# Minibinder design against Activator of HSP90 ATPase

The target was Activator of HSP90 ATPase from Psychromonas sp. Urea-02u-13.

Target sequence: MVSEVSQRISANRQLTSKERFLQKLSIKQSIVINAPAHAIYQALTRSEQIPLYFPIKLVISKWRVGESVEYKGEINGLPFTDYGVIEKLVPNVCYQYRYWSDNHGTQQCAESYVTICYQLQVVNHQVTRLLMTQDNLVSEEMLTVMDEIVWPQLLTALKNHVQANYLKSQITVAL

Starting binder: MESLEELIETLERMDELLERLKRRLAEADRDGNHPDSKEYQFIIDYLEHVAPNALKELKKKKAKQ

The predicted pose of the binder on its target:
Amino acid sequence: MVSEVSQRISANRQLTSKERFLQKLSIKQSIVINAPAHAIYQALTRSEQIPLYFPIKLVISKWRVGESVEYKGEINGLPFTDYGVIEKLVPNVCYQYRYWSDNHGTQQCAESYVTICYQLQVVNHQVTRLLMTQDNLVSEEMLTVMDEIVWPQLLTALKNHVQANYLKSQITVAL
Amino acid sequence: MESLEELIETLERMDELLERLKRRLAEADRDGNHPDSKEYQFIIDYLEHVAPNALKELKKKKAKQ
Repeated sequence: MVSEVSQRISANRQLTSKERFLQKLSIKQSIVINAPAHAIYQALTRSEQIPLYFPIKLVISKWRVGESVEYKGEINGLPFTDYGVIEKLVPNVCYQYRYWSDNHGTQQCAESYVTICYQLQVVNHQVTRLLMTQDNLVSEEMLTVMDEIVWPQLLTALKNHVQANYLKSQITVAL
Repeated sequence: MESLEELIETLERMDELLERLKRRLAEADRDGNHPDSKEYQFIIDYLEHVAPNALKELKKKKAKQ
């Protein structure tokens, strides 16, 4: 029993050390959105907009740097919460937070947090490039799934929401 | 980022990925690797219950183009 536990502890320590070393694993994606930067920034930082494009039911935040942002959702009948801390809020330029999710299976500590950063690069007055980065990924297989499937789907949903929402606002102003 | 057509093709090929992830989940469960089990289960649930609805919406938008 002790030697078996010692071997599993050693394997977990190697996985933990590899997981800490894998803090270098990151995702970088960009998408061009036919909307001005302020429309994208609002979609990312207004609690009522996020559930319209992400698989999230509720966002709770005062939207202040250093304060919490919680993303609450449910998939297949199972609730989850991402517990975040806002690190940057630069209007129309950048939103960055770090979070831990109760669906990660890790302990909630500084080393388990994942940083997500959205940066907005103006192409012209009606077109913006969004750059998204995510760091501190646990495994290469999860990196592949997040990079190839999940993030492209999420960013496309964000793009579609922002473009539709901005078009509506332009119609209202014209009337 | 991939084109809308590439994203749709990727989502349509998810069956092999799901089968591989389910095998990994079973291995993690058997080995008592609870962090991996939770992450694999969450991703499998996303791919089974969220991604198909998103694919339907992408196909609707492609048809309108």

All structures and binding outcomes here were computed, and none came from an experiment.

## 1. Tryptophan in place of Tyr46

Tyr46, in the binder's second helix, lay against target Ile75 and Val150 and hydrogen-bonded to Gln153. Predicted binding by the tryptophan variant trailed that of the parent, here the starting design. It could not be placed reliably, perhaps because the larger ring did not fit.

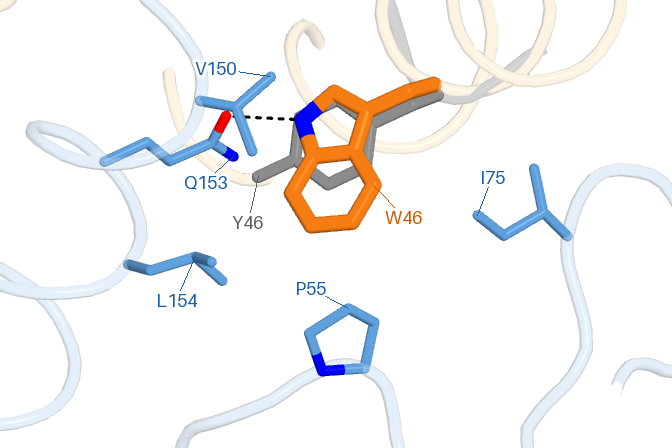
Tryptophan (orange) in place of Tyr46 (gray), with target Ile75, Val150 and Gln153 in blue. These views use one predicted model apiece and draw its polar contacts as dashes; the text goes by what most predictions agree on, which may be fewer bonds.

## 2. Alanine in place of Pro35, tyrosine in place of Phe42

In the second helix, Pro35 touched target Gly105, while Phe42 met Ile75, Phe80 and Asn103. The computed outcome was a loss of binding. No dependable complex emerged, and either mutation could have been responsible.

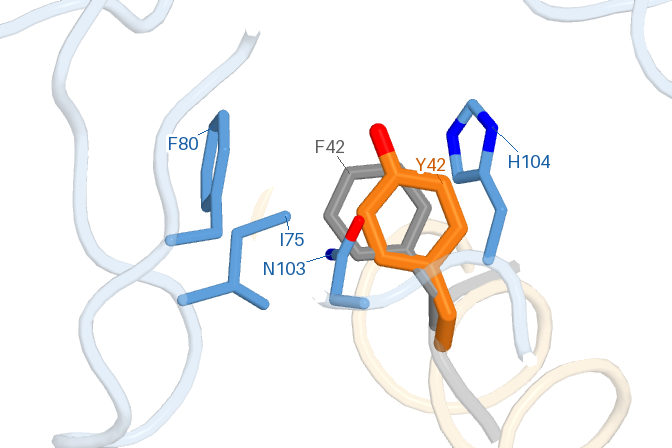
Tyrosine in place of Phe42, with target Ile75, Phe80 and Asn103.

## 3. Methionine in place of Phe42

This variant changed only the ring beside target Ile75, Phe80 and Asn103. The prediction suggested essentially unchanged binding, and the parent was kept. Met42 only grazed Ile75. Binder Pro35 and Val50 lost contacts, but gains such as a hydrogen bond from binder Tyr40 to target Ser139 may have compensated.

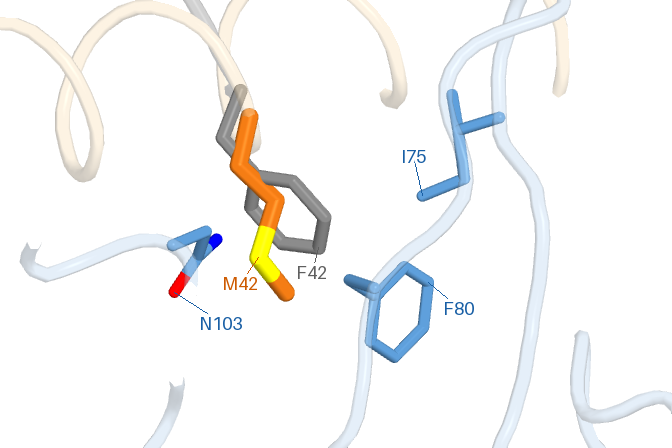
Methionine in place of Phe42, with target Ile75, Phe80 and Asn103.

## 4. Tyrosine in place of Gly32

Gly32, in the loop between the binder's helices, had no lasting target contact. Against the parent, the variant was predicted to bind worse. Its position on the target was uncertain. The turn may have needed glycine's backbone freedom.

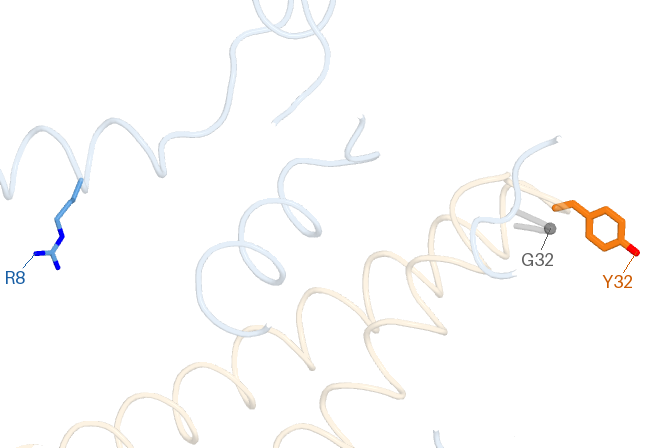
Tyrosine in place of Gly32, with target Arg8.

## 5. Leucine in place of Asn33, alanine in place of Leu55

Loop residue Asn33 made no consistent target contact, and the binder's Leu55, in the second helix, only brushed target Gln153. With both replaced, predicted binding worsened sharply. No reliable complex was found, and the sparse original contacts did not explain the loss.

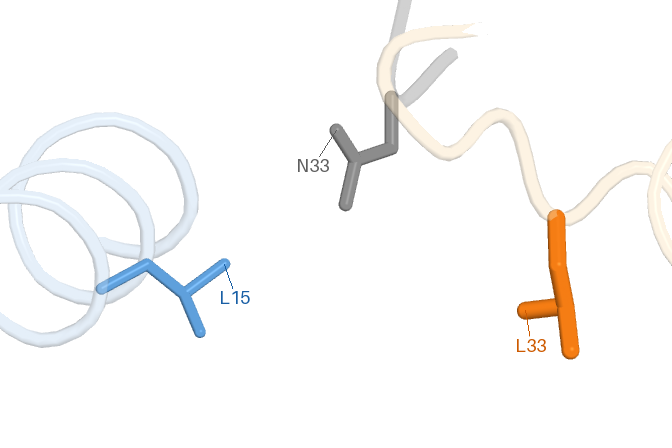
Leucine in place of Asn33, overlaid on the parent's pose, with target Leu15.

## 6. Leucine in place of Glu39, glycine in place of Ala51

In the second helix, Glu39 rested on target His104 and Val138, and Ala51 shared a backbone hydrogen bond with Gln153. Modelled binding fell short of the parent's. The variant lacked a trustworthy pose. Glycine can destabilize a helix, but the two effects were not separated.

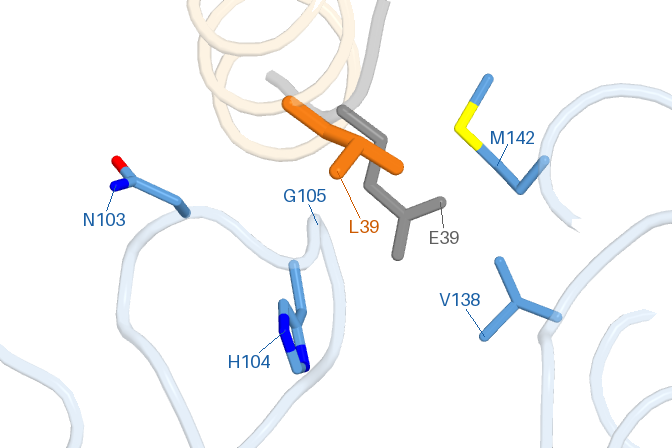
Leucine in place of Glu39, with target His104, Val138 and Met142.

## 7. Aspartate in place of Phe42, glycine in place of Ala54

Phe42 contacted target Ile75, Phe80 and Asn103, and Ala54, farther along the helix, touched Gln153. The outcome was no real change in predicted binding, so the parent stayed. Asp42 sat near the like-charged target Asp82, and Gly54 made no lasting contact. The binder shifted, and new contacts with target Ser101, Val138 and Glu141 may have offset the losses.

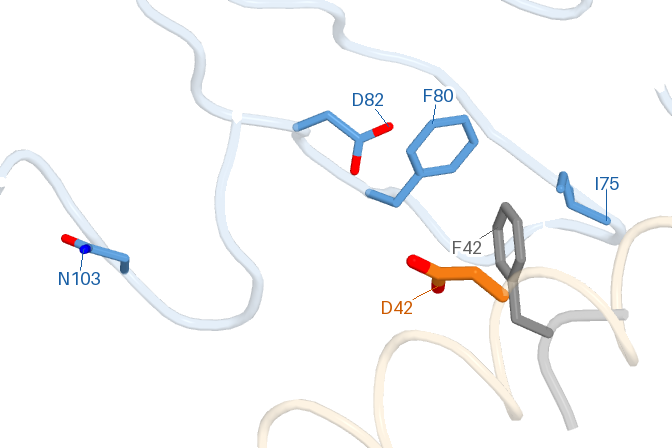
Aspartate in place of Phe42, with target Ile75, Phe80 and Asp82.

## 8. Glycine in place of Pro35, leucine in place of Glu39

Early in the second helix, Pro35 met target Gly105, and Glu39 met His104 and Val138. The calculation suggested better binding, and this variant became the parent.

Leu39 nestled against target His104 and Met142, while Gly35 only skimmed Gly105. Binder Lys38 traded its side-by-side contact with Gly105 for packing against Asp102 and Asn103. Leucine plausibly suited the nonpolar Met142 better than a carboxylate did. However, it had also appeared in the weaker variant 6, and neither mutation was tested alone.

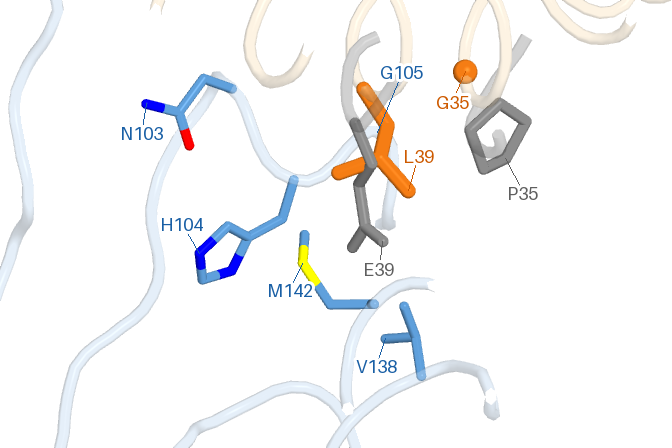
Glycine in place of Pro35 and leucine in place of Glu39, with target His104, Gly105 and Met142.

## 9. Valine in place of Leu17

Leu17 reached from the first helix to target Val145. Compared with the new parent, the valine variant was predicted to bind less well. Val17 touched target Ile149 instead, and binder Lys38 lost its packing with Asp102 and Asn103. A shorter, β-branched side chain may have suited this helical position poorly.

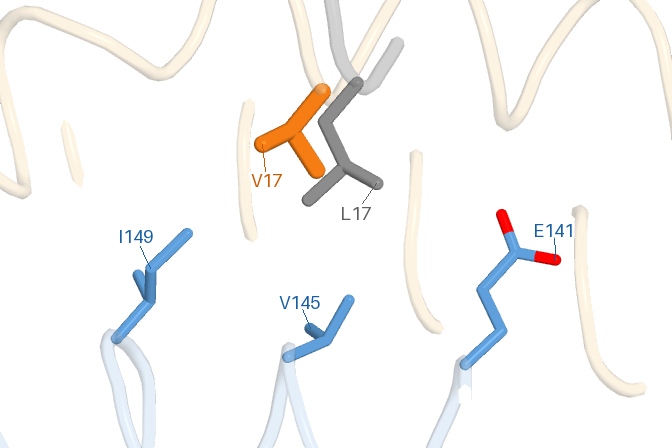
Valine in place of Leu17, with target Val145 and Ile149.

## 10. Glutamine in place of Arg20, histidine in place of Tyr46

Arg20, in the first helix, formed a salt bridge with target Glu141. Tyr46 engaged target Ile75, Val150 and Gln153. For this pair, computed binding dropped steeply, and no credible pose remained. Removing the charge or putting a more polar ring against nonpolar residues could each have contributed.

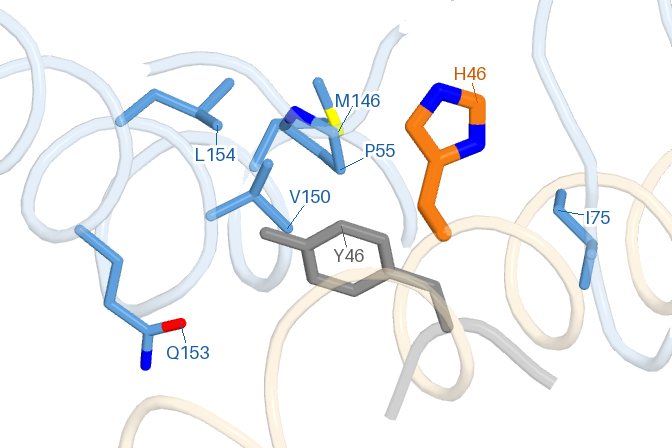
Histidine in place of Tyr46, with target Ile75, Val150 and Gln153.

## 11. Phenylalanine in place of Tyr46, valine in place of Leu55

Tyr46 touched target Ile75 and Val150 and hydrogen-bonded to Gln153, which binder Leu55 only grazed. Predicted binding resembled that of the parent, which was retained. Phe46 lost the hydrogen bond but lay against target Pro55, Ile75 and Val150, while Val55 had no persistent contact. The ring's packing may have made up for the missing hydroxyl in this combination.

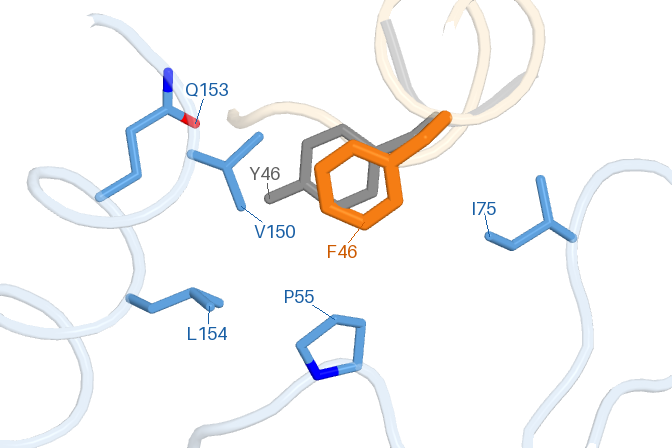
Phenylalanine in place of Tyr46, with target Pro55, Ile75 and Val150.

## 12. Serine in place of Ala51, phenylalanine in place of Leu58

Late in the second helix, Ala51 had a backbone hydrogen bond to target Gln153, and Leu58 leaned on Gln153 and Thr156. The modelled outcome was weaker binding. Ser51 made only glancing contact with target Ile149 and Gln153, and Phe58 made none consistently. Binder Tyr46 and Ala54 also lost Gln153, suggesting that this end of the helix had loosened.

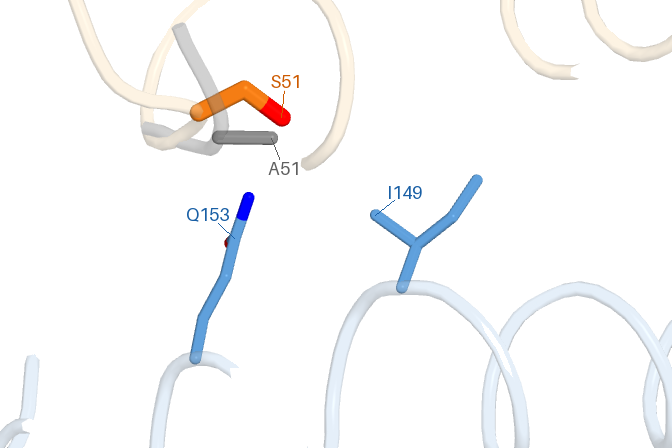
Serine in place of Ala51, with target Ile149 and Gln153.

## 13. Phenylalanine in place of Tyr46

This variant removed only the hydroxyl from the ring that met target Ile75, Val150 and Gln153. The prediction indicated much poorer binding, with no reliable placement. The lost hydrogen bond may have mattered, yet variant 11 tolerated the same mutation alongside Val55. The contacts did not explain the difference.

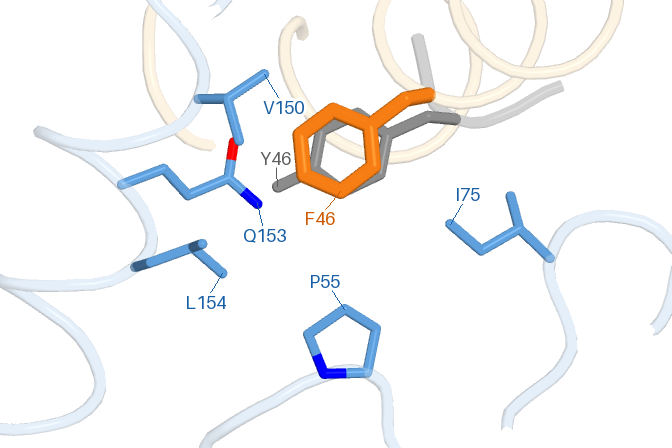
Phenylalanine in place of Tyr46, with target Ile75, Val150 and Gln153.

## 14. Leucine in place of Val50

Val50, midway along the second helix, sat against target Pro55 and Ile75. Set against the parent, the variant was predicted to bind far worse. No convincing complex formed in the model, possibly because the longer side chain crowded a snug site.

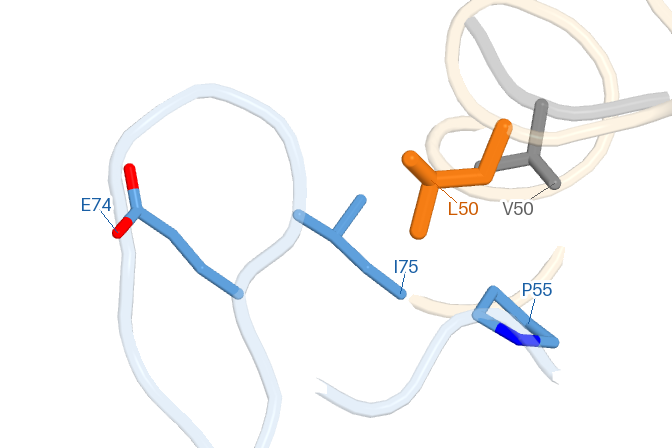
Leucine in place of Val50, with target Pro55 and Ile75.

## 15. Tyrosine in place of Leu17

Leu17 was the first helix's contact with target Val145. With tyrosine there, predicted binding held, and the parent was unchanged. Tyr17 hydrogen-bonded to target Glu148 and touched Ile149, while binder Lys38 lost target Asn103 and Lys61 lost Asn160. The position apparently had room for a larger residue, with gains and losses balancing.

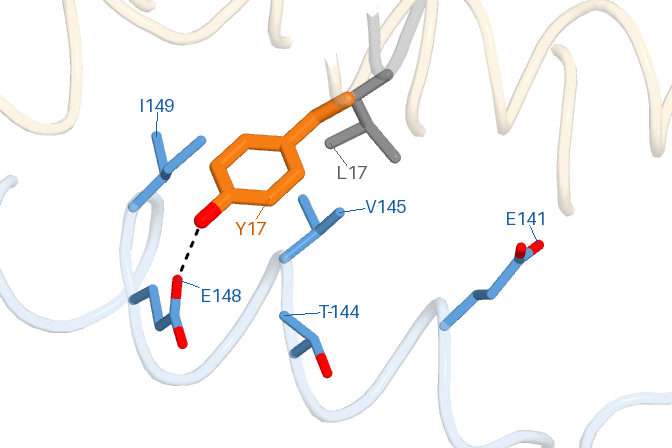
Tyrosine in place of Leu17, with target Val145, Glu148 and Ile149.

## 16. Isoleucine in place of Leu47

Leu47, in the second helix, lay on target Ile149. Computed binding by the isoleucine variant trailed the parent's. Ile47 kept that contact, but binder Ala51 lost its hydrogen bond to target Gln153, and contacts with Asp102 and Asn160 disappeared. Branching nearer the backbone may have altered how the helix sat.

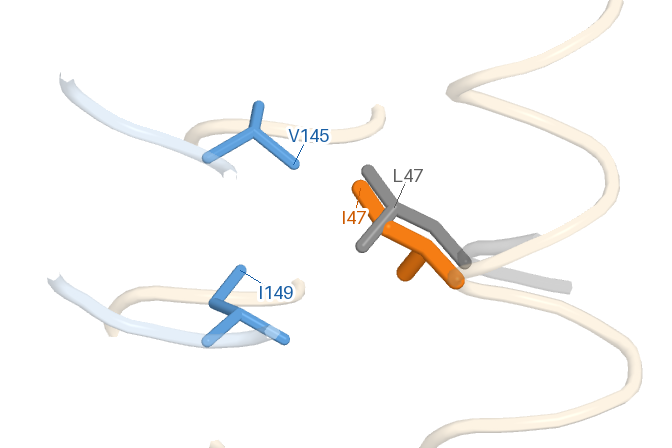
Isoleucine in place of Leu47, with target Val145 and Ile149.

## 17. Leucine in place of Ile43

Ile43, in the second helix, contacted target Met142 and Val145. The outcome was a large predicted gain in binding, and the mutation was kept.

Leu43 touched the same two residues, and binder Tyr46 gained target Pro55. Binder Leu17 lost target Val145, and Lys38 lost its packing with Asp102 and Asn103. Since the partners at position 43 were unchanged, leucine's shape or stronger helix preference was the likely reason.

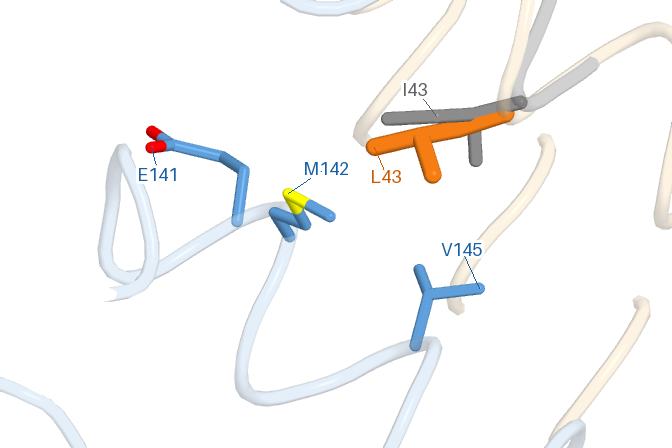
Leucine in place of Ile43, with target Met142 and Val145.

## The final design and what the target favored

Variant 17 was the best overall and was predicted, with a confidently modelled interface, to bind far better than the start. It carried glycine in place of Pro35, leucine in place of Glu39 and leucine in place of Ile43.

Final binder: MESLEELIETLERMDELLERLKRRLAEADRDGNHGDSKLYQFLIDYLEHVAPNALKELKKKKAKQ

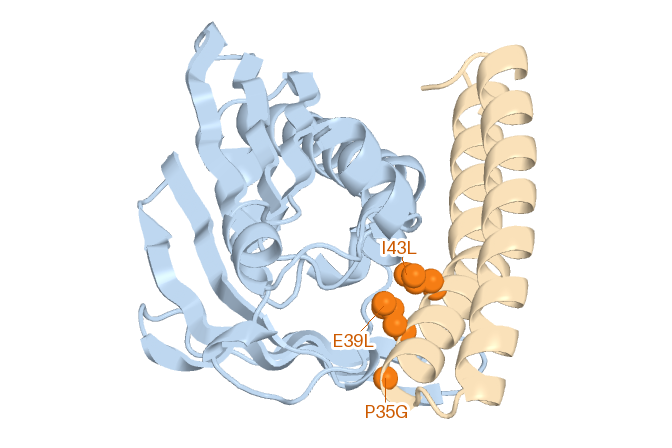
The final complex, with the target pale blue, the binder pale orange and the changed side chains as orange spheres.

The predictions favored a largely nonpolar face on the binder's second helix. Leu39, Leu43 and Leu47 covered target His104, Val138, Met142, Val145 and Ile149, and leucine beat isoleucine at both 43 and 47. Leu39 helped only when paired with Gly35. Tyrosine at 46 and the compact valine at 50 were the preferred choices beside target Pro55, Ile75 and Val150. Binder position 42 was more permissive.

Around this core, binder Arg13 and Arg24 formed salt bridges with target Glu148 and Glu141, His49 hydrogen-bonded to Asn76, and Ala51 to Gln153 through its backbone. Binder position 17 accepted leucine or tyrosine.

The predictions argued against valine at binder position 17, extra bulk at 46 or 50, and tyrosine in place of the loop's Gly32. Variants that replaced binder Ala51, Arg20 or Asn33 also fared worse, although each carried a second mutation.